# Side-chain swaps in an antibody against a LuxR family regulator

The target is a LuxR family transcriptional regulator from an unclassified Streptomyces.

Target sequence: MCEAATEGRLRAPGDPDGIPLLTGRERQTLFLVGTGAGNRLIARRLGISERTVRAHLSNAVRKIGVRSRAEAAVFAFAYLDLVDIPAAAEPR

Starting antibody Fv: VH: QVQLVQSGAEVKKPGASVKVSCKAFGYTFTSHYIHWVRQAPGQGLEWVGWILPKYGITKYAQKFQGRVTMTRDTSISTAYMELSRLRSDDTAVYYCARPDQVDDGVTFGVWGQGTMVTVSS VL: DIQMTQSPSSVSASVGDRVTIACRASQDIDTDLNWYQQRPGKAPQLLIYAASKLQSGVPSRFSGSGSGTDFTLTINSLQPEDFATYYCQQFGDAPITFGGGTKLEIK

Computed backbone of the complex, before any changes:
Amino acid sequence: MCEAATEGRLRAPGDPDGIPLLTGRERQTLFLVGTGAGNRLIARRLGISERTVRAHLSNAVRKIGVRSRAEAAVFAFAYLDLVDIPAAAEPR
Amino acid sequence: QVQLVQSGAEVKKPGASVKVSCKAFGYTFTSHYIHWVRQAPGQGLEWVGWILPKYGITKYAQKFQGRVTMTRDTSISTAYMELSRLRSDDTAVYYCARPDQVDDGVTFGVWGQGTMVTVSS
Amino acid sequence: DIQMTQSPSSVSASVGDRVTIACRASQDIDTDLNWYQQRPGKAPQLLIYAASKLQSGVPSRFSGSGSGTDFTLTINSLQPEDFATYYCQQFGDAPITFGGGTKLEIK
Repeated sequence: MCEAATEGRLRAPGDPDGIPLLTGRERQTLFLVGTGAGNRLIARRLGISERTVRAHLSNAVRKIGVRSRAEAAVFAFAYLDLVDIPAAAEPR
Repeated sequence: QVQLVQSGAEVKKPGASVKVSCKAFGYTFTSHYIHWVRQAPGQGLEWVGWILPKYGITKYAQKFQGRVTMTRDTSISTAYMELSRLRSDDTAVYYCARPDQVDDGVTFGVWGQGTMVTVSS
Repeated sequence: DIQMTQSPSSVSASVGDRVTIACRASQDIDTDLNWYQQRPGKAPQLLIYAASKLQSGVPSRFSGSGSGTDFTLTINSLQPEDFATYYCQQFGDAPITFGGGTKLEIK
């Protein structure tokens, strides 16, 4: 379970309370950052420019309260079950 | 049809507690955040907190920390909000709300009908 | 916490009018802003998400614009059912916060 997995270890940076504020692209970007993907791979997988990937990551790091890509990756990995909540179908 | 149906109106005295229910229909209850938002008579909207039913994880607005408890029963697709040590300024309509899309957890496309909680001596 | 300031607090208008409602954030929230309509006695309903995207089923006379700190909701050719209170809501930083509302009244 998530809490048991983090017991007795270093605490991840950031605030998981920011996760519900992430848009789908921000969440997808953050998830892929947590898998170690670079911006070029993320851009290719999401069908967007690297500039747009940087914008999504910038917004994501602000919402989750981290200060760097490295902290974002640690955050994404530590809270994977929350970040990986399935996206809904596109708007009706 | 996606729908949130809330319990009926409550009248309480100061110092009491109230527990409001929010039953979900037409979607996978565990896949979306449930937020609680209140509105005092003639006033605006005020966020109370959220629960993520899959894990039972909660976050409360600082104002309510220590007085509010949000729970759920996944077997009946129902979320609950309990507010304790009620004061007259807790008189409000309490809404449950669900994000319209799983995409983000805070764009509320689905709302319950609201539950009026009146706190008076 | 991000403060959201709506203006005006109320506006009187006639059927057929164009109305613009403003919402200002105390800090840059990019386009992380939603608009809700609340008719008297009813729960709020989502109109606009991500500052400018029209929710499914919402008439095209509604539009939203803005980014950063300044946002507007525009209603073209008001209809009788549009007389309601409108709220903006930010999600650029936790916790989410709402504007104080703009009541649109029939003149």

Every structure and outcome here is a computed prediction, and none has been confirmed by experiment.

## Trial 1: H:K59H/L:S56E

H:K59, in CDR-H2, lies against target D17 and forms a salt bridge with it, while L:S56, in CDR-L2, has no steady contact. (H: and L: mark the heavy and light chains, each numbered sequentially; target residues have no prefix.)

In the prediction, H:K59H/L:S56E appears to impair binding, so the starting design remains the incumbent, our best so far. The variant cannot be placed reliably on the target. A shorter, mostly neutral histidine probably gives up the salt bridge, though either swap could be responsible.

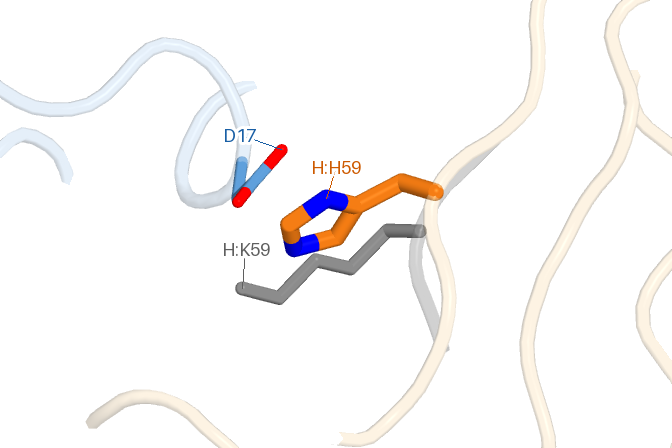
H:K59H beside D17, laid onto the earlier design's pose, with the old side chain gray, the new one orange and target residues blue. Here and below, any dashes link polar atoms that lie close in one sampled model; the text counts only contacts that most of the models share.

## Trial 2: H:W50Y/H:G105Y

Both positions meet P20: H:W50 rests against its ring, and H:G105, in CDR-H3, makes a backbone-to-backbone hydrogen bond with it.

Carrying H:W50Y/H:G105Y, the design is predicted to bind more weakly than the incumbent, which stays. No trustworthy pose emerges. A smaller aromatic may cover P20 less well, or replacing glycine may strain the loop.

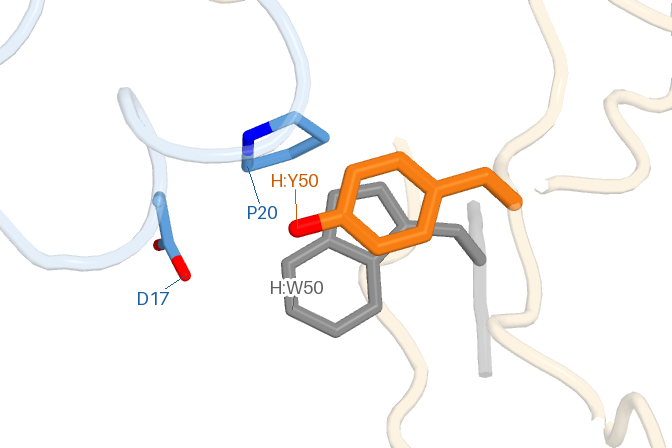
H:W50Y with target D17 and P20.

## Trial 3: H:Y55V/L:A94L

H:Y55, in CDR-H2, leans on D81 and L82, and L:A94, in CDR-L3, sits against L21.

In the H:Y55V/L:A94L variant, the modelled interaction is weakened, and both swaps are dropped. The pose is too uncertain to show new contacts. Valine may fall short of L82, or leucine may crowd a space that fits alanine.

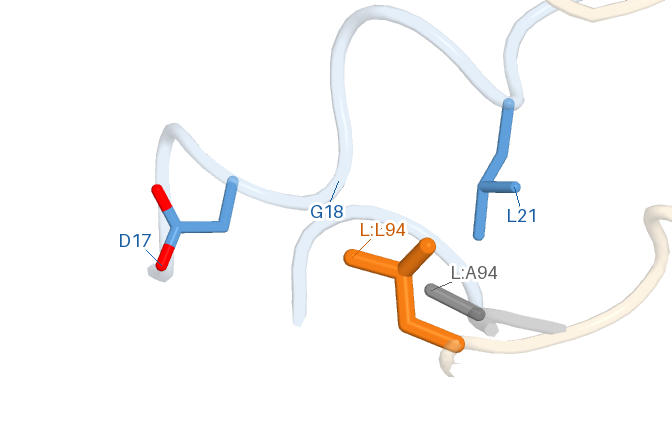
L:A94L with target D17, G18 and L21.

## Trial 4: L:D93K

L:D93, in CDR-L3, only grazes L21 and R62. The swap reverses its charge.

L:D93K appears to improve predicted binding greatly, and the variant becomes the incumbent. The lysine merely brushes L21, while elsewhere H:R98 gains a salt bridge with E90. Local contacts do not explain so large an effect, especially as an acid would seem the natural neighbor for R62. The benefit may be indirect, through how the antibody settles on the target.

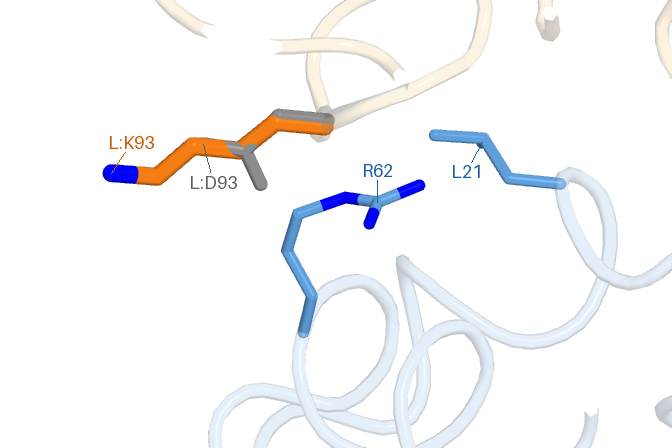
L:D93K with target L21 and R62.

## Trial 5: H:Y55L/L:F91V

Two aromatics become smaller aliphatic residues. In the incumbent, H:Y55 contacts L82 and L:F91 contacts L21.

Carrying H:Y55L/L:F91V, the design is expected to bind more strongly, and it takes over as incumbent. Both new side chains touch the target only lightly, and the pose shifts. H:Q101 now lies against P20 and hydrogen-bonds to the backbone of I19 and P20. The H:R98 salt bridge goes, as do the contacts of H:G105 and H:V106 with P20. Less bulk may let CDR-H3 reseat itself, but neither swap can be credited alone.

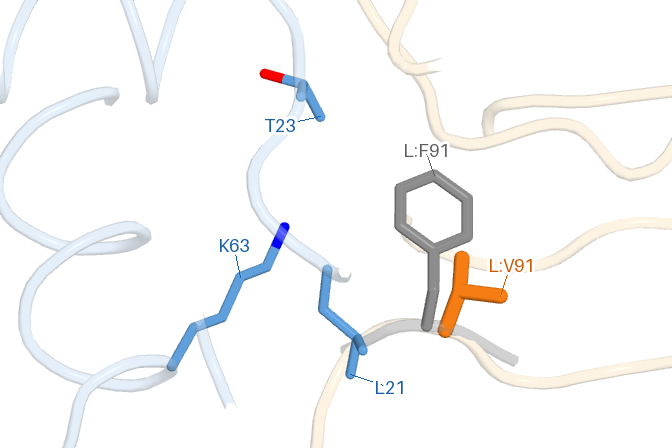
L:F91V with target L21, T23 and K63.

## Trial 6: H:D104L/L:K93I

Two charged residues turn hydrophobic. H:D104 just reaches T23, and L:K93 just reaches L21.

In the H:D104L/L:K93I variant, the computed interaction is sharply weakened, so the incumbent holds. The replacements make the same faint contacts, but H:Q101 loses its packing against P20 and its bond to I19. These positions may be exposed enough to favor polar side chains, with little surface for a greasy one to bury against.

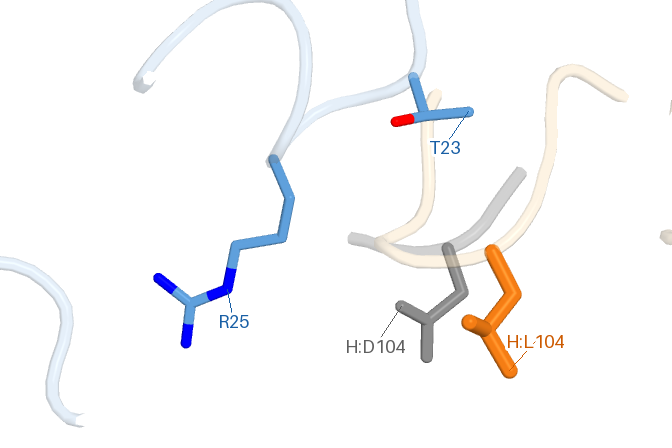
H:D104L with target T23 and R25.

## Trial 7: H:K54S/H:D103G

H:K54 skims I85. H:D103 lies against R25 and uses its backbone to hydrogen-bond with T23 and R25.

H:K54S/H:D103G appears to impair modelled binding severely and is set aside. H:S54 has no steady contact, and in a shifted pose the backbone of H:G103 bonds to R27 instead. L:Y49 picks up R92, but H:I57 leaves L82 and H:Q101 loses its bonds to I19 and P20. Glycine plausibly loosens a loop that needs its backbone held in place, although H:K54S may contribute.

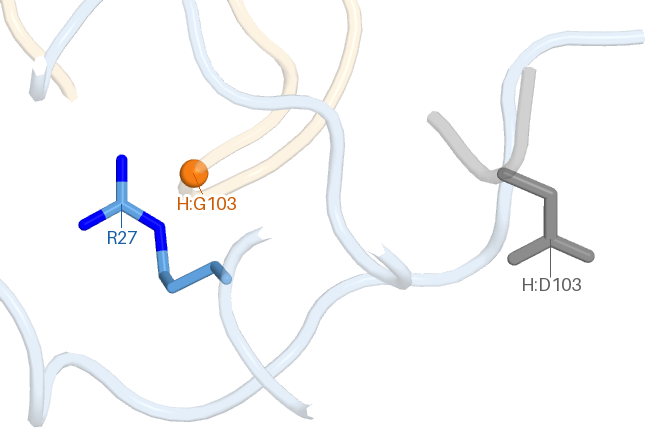
H:D103G beside target R27, with the old binder laid onto the new pose.

## Trial 8: L:G92W

The backbone of L:G92, in CDR-L3, hydrogen-bonds to R62. Here the smallest residue becomes the largest.

Carrying L:G92W, the design is predicted to be a far weaker binder than the incumbent, and glycine stays. With no dependable pose, the reason is a guess: there may be no room for an indole, or the loop may need a backbone shape that glycine adopts most easily.

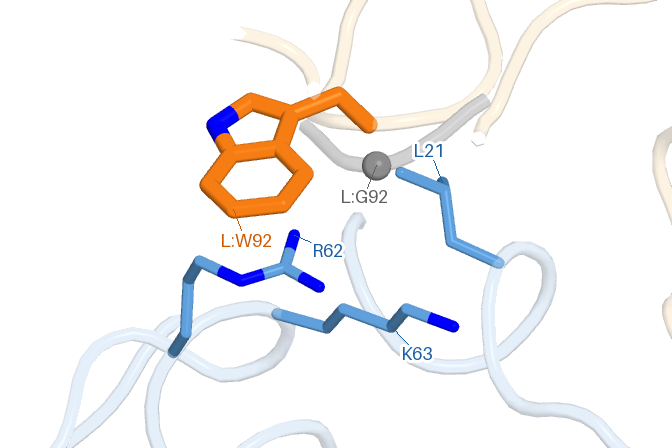
L:G92W with target L21, R62 and K63.

## Trial 9: H:P99L/H:D103P

CDR-H3 loses one proline and gains another. H:P99 has no regular partner, while H:D103 holds T23 and R25 through its backbone and also rests on R25.

In the H:P99L/H:D103P variant, the predicted interaction is strengthened, giving a new incumbent. H:L99 reaches P20, H:P103 keeps the backbone bonds without the packing against R25, and H:V106 settles onto T23. Leucine may add useful hydrophobic cover for P20, or proline may steady the loop.

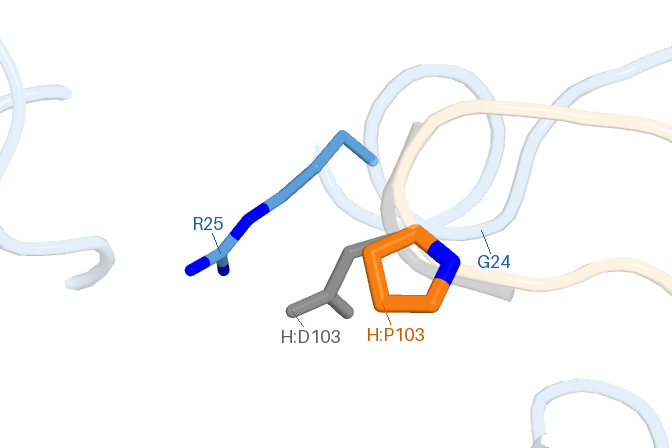
H:D103P with target G24 and R25.

## Trial 10: H:P103D

This swap restores aspartate while keeping H:L99. The outgoing proline bonds to T23 and R25 through its backbone.

H:P103D appears to have essentially no effect on computed binding, so the incumbent keeps proline. Aspartate makes the same bonds, though H:H32 loses touch with A88. Main-chain bonding would explain why such different residues both work, and the tie points to H:P99L as the main source of the previous gain.

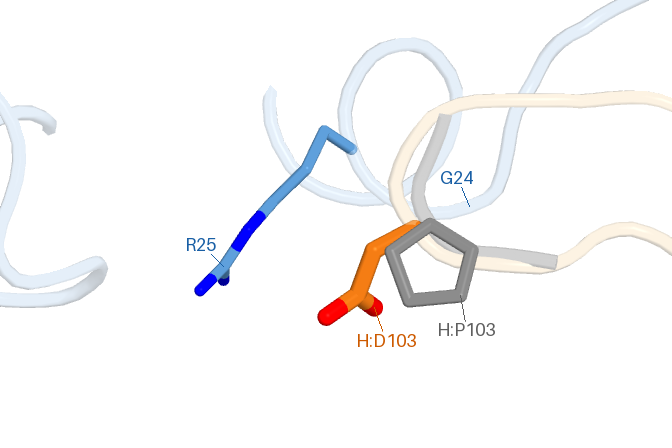
H:P103D with target G24 and R25.

## Trial 11: H:R98D/H:G105T

In the incumbent's CDR-H3, H:R98 has no lasting target contact and H:G105 only brushes T23.

Carrying H:R98D/H:G105T, the design is expected to bind more weakly, and it is not kept. Yet H:D98 forms a salt bridge with R92, H:V102 meets E90 and L:D30 bonds to N59. H:T105 stays marginal, and H:Q101 loses its hydrogen bond to R27. That loss, or strain from replacing glycine, may outweigh the additions.

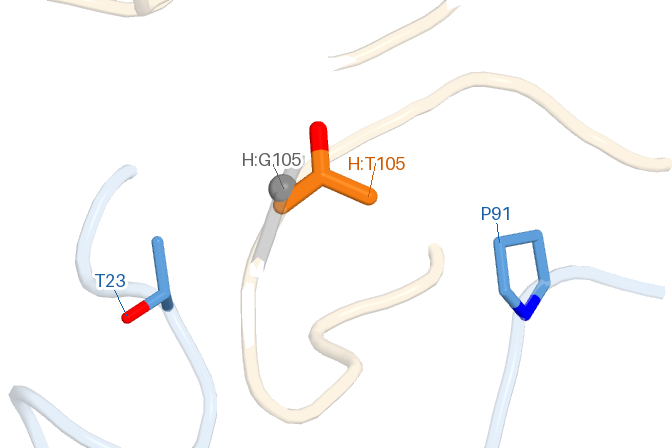
H:G105T with target T23 and P91.

## Trial 12: H:S31Y

H:S31, in CDR-H1, makes glancing contact with I85 and A88.

In the H:S31Y variant, the modelled interaction is preserved at about the same level, and the incumbent stands. Tyrosine lies against I85 and P86, while the bond from H:Q101 to R27 disappears. The changes may cancel, or extra packing here may be worth little.

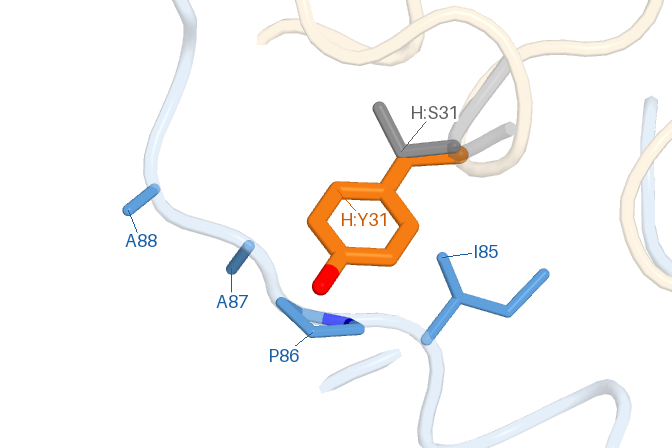
H:S31Y with target I85, P86, A87 and A88.

## Trial 13: H:R98Q/L:K93H

Two positive residues become largely neutral but stay polar. H:R98 has no steady partner, and L:K93 grazes L21.

H:R98Q/L:K93H appears to leave predicted binding about the same and is not carried forward. H:Q98 also lacks a partner, L:H93 rests against R62, and H:Q101 gains packing with R27. Meanwhile H:H32 and H:L52 lose A88 and I85, respectively. Lysine thus seems dispensable at L:93, suggesting that its earlier benefit came from removing aspartate.

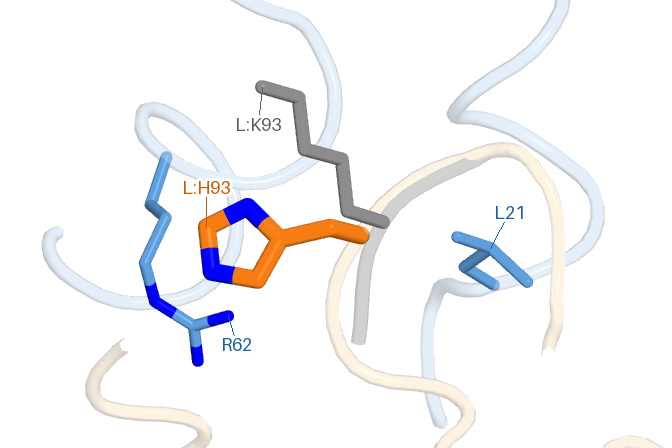
L:K93H with target L21 and R62.

## Trial 14: H:H32Y/H:L99W

H:H32 sits against A88 and H:L99 against P20. Both side chains grow.

Carrying H:H32Y/H:L99W, the design is predicted to bind much like the incumbent, which stays. Both keep their packing and add hydrogen bonds to the target backbone, H:Y32 at A89 and H:W99 at P20. L:D30 gains a salt bridge with R62, but H:V106 leaves T23 and L:A94 leaves D17. The larger rings seem to trade some contacts for others.

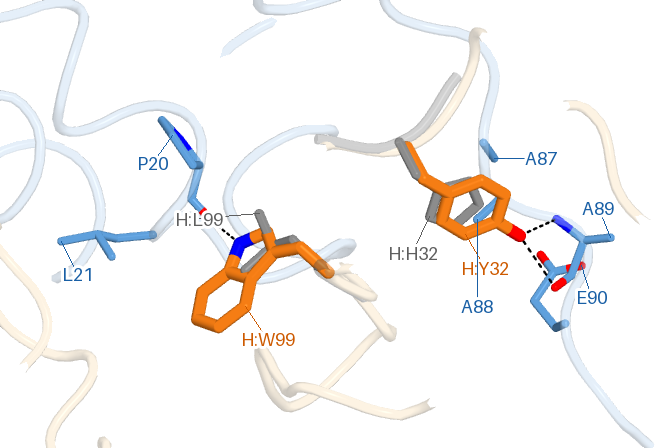
H:H32Y/H:L99W with target P20, L21 and A87 through E90.

## Trial 15: H:Y33E/L:V91Y

H:Y33, in CDR-H1, presses against P20, and L:V91 lightly touches L21.

In the H:Y33E/L:V91Y variant, the computed interaction is greatly weakened, and the incumbent remains. H:E33 still meets P20, and L:Y91 only skims L21 and K63. L:I96 gains contact with L21, while H:I57 loses L82. A carboxylate is probably a poor substitute for an aromatic face against proline, though renewed bulk at L:91 could also matter.

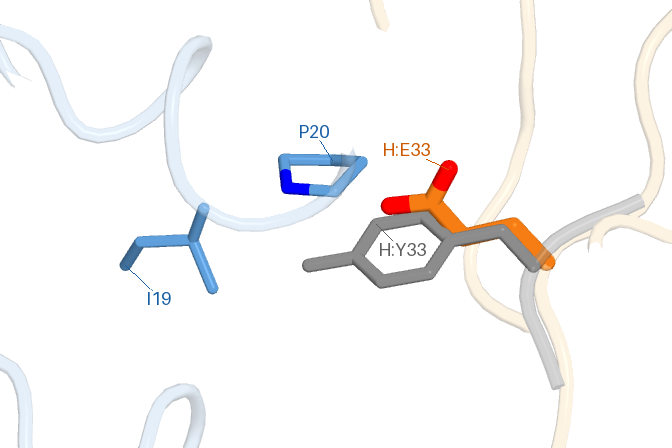
H:Y33E with target I19 and P20.

## The best design of the series

The trial 9 variant ranks highest, with a confidently modelled interface and far better predicted binding than the start. It carries H:Y55L/H:P99L/H:D103P/L:F91V/L:D93K.

Final sequence: VH: QVQLVQSGAEVKKPGASVKVSCKAFGYTFTSHYIHWVRQAPGQGLEWVGWILPKLGITKYAQKFQGRVTMTRDTSISTAYMELSRLRSDDTAVYYCARLDQVPDGVTFGVWGQGTMVTVSS VL: DIQMTQSPSSVSASVGDRVTIACRASQDIDTDLNWYQQRPGKAPQLLIYAASKLQSGVPSRFSGSGSGTDFTLTINSLQPEDFATYYCQQVGKAPITFGGGTKLEIK

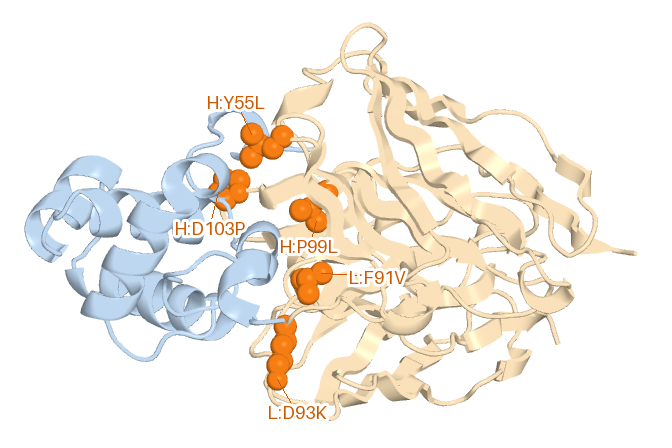
The final complex, with the target pale blue, the binder pale orange and side chains that differ from the start as orange spheres.

## What this target wants from a binder

The predictions favor aromatic and hydrophobic cover for P20, supplied by H:Y33, H:W50 and leucine at H:99, where tryptophan also fits alongside H:H32Y. Nearby, CDR-H3 follows the target backbone. The polar H:Q101 bonds to I19, P20 and L22 and also reaches R27, while the main chain of H:V102 and H:103 holds T23 through R25. Proline and aspartate serve about equally at H:103, and H:V106 adds nonpolar contact along L21 to T23.

Complementary charges flank this center, with H:K59 against D17 and L:D32 against R62 and K63. The aliphatic H:L52, H:L55 and H:I57 cover L82 and I85. Several of these positions, including H:Q101 and L:D32, were never swapped, so their roles rest on modelled contacts alone. In CDR-L3, the favored design has small residues at L:91 and L:94, glycine at L:92 and lysine at L:93, where histidine also seems acceptable.

The clearest things to avoid are tryptophan at L:92 and aspartate at L:93. Paired swaps argue more tentatively against an acid at H:33, glycine at H:103, larger residues at H:105, hydrophobic residues at H:104 and L:93, and losing the charge at H:59. Added contacts alone do not ensure better predicted binding, since a swap often costs contacts elsewhere.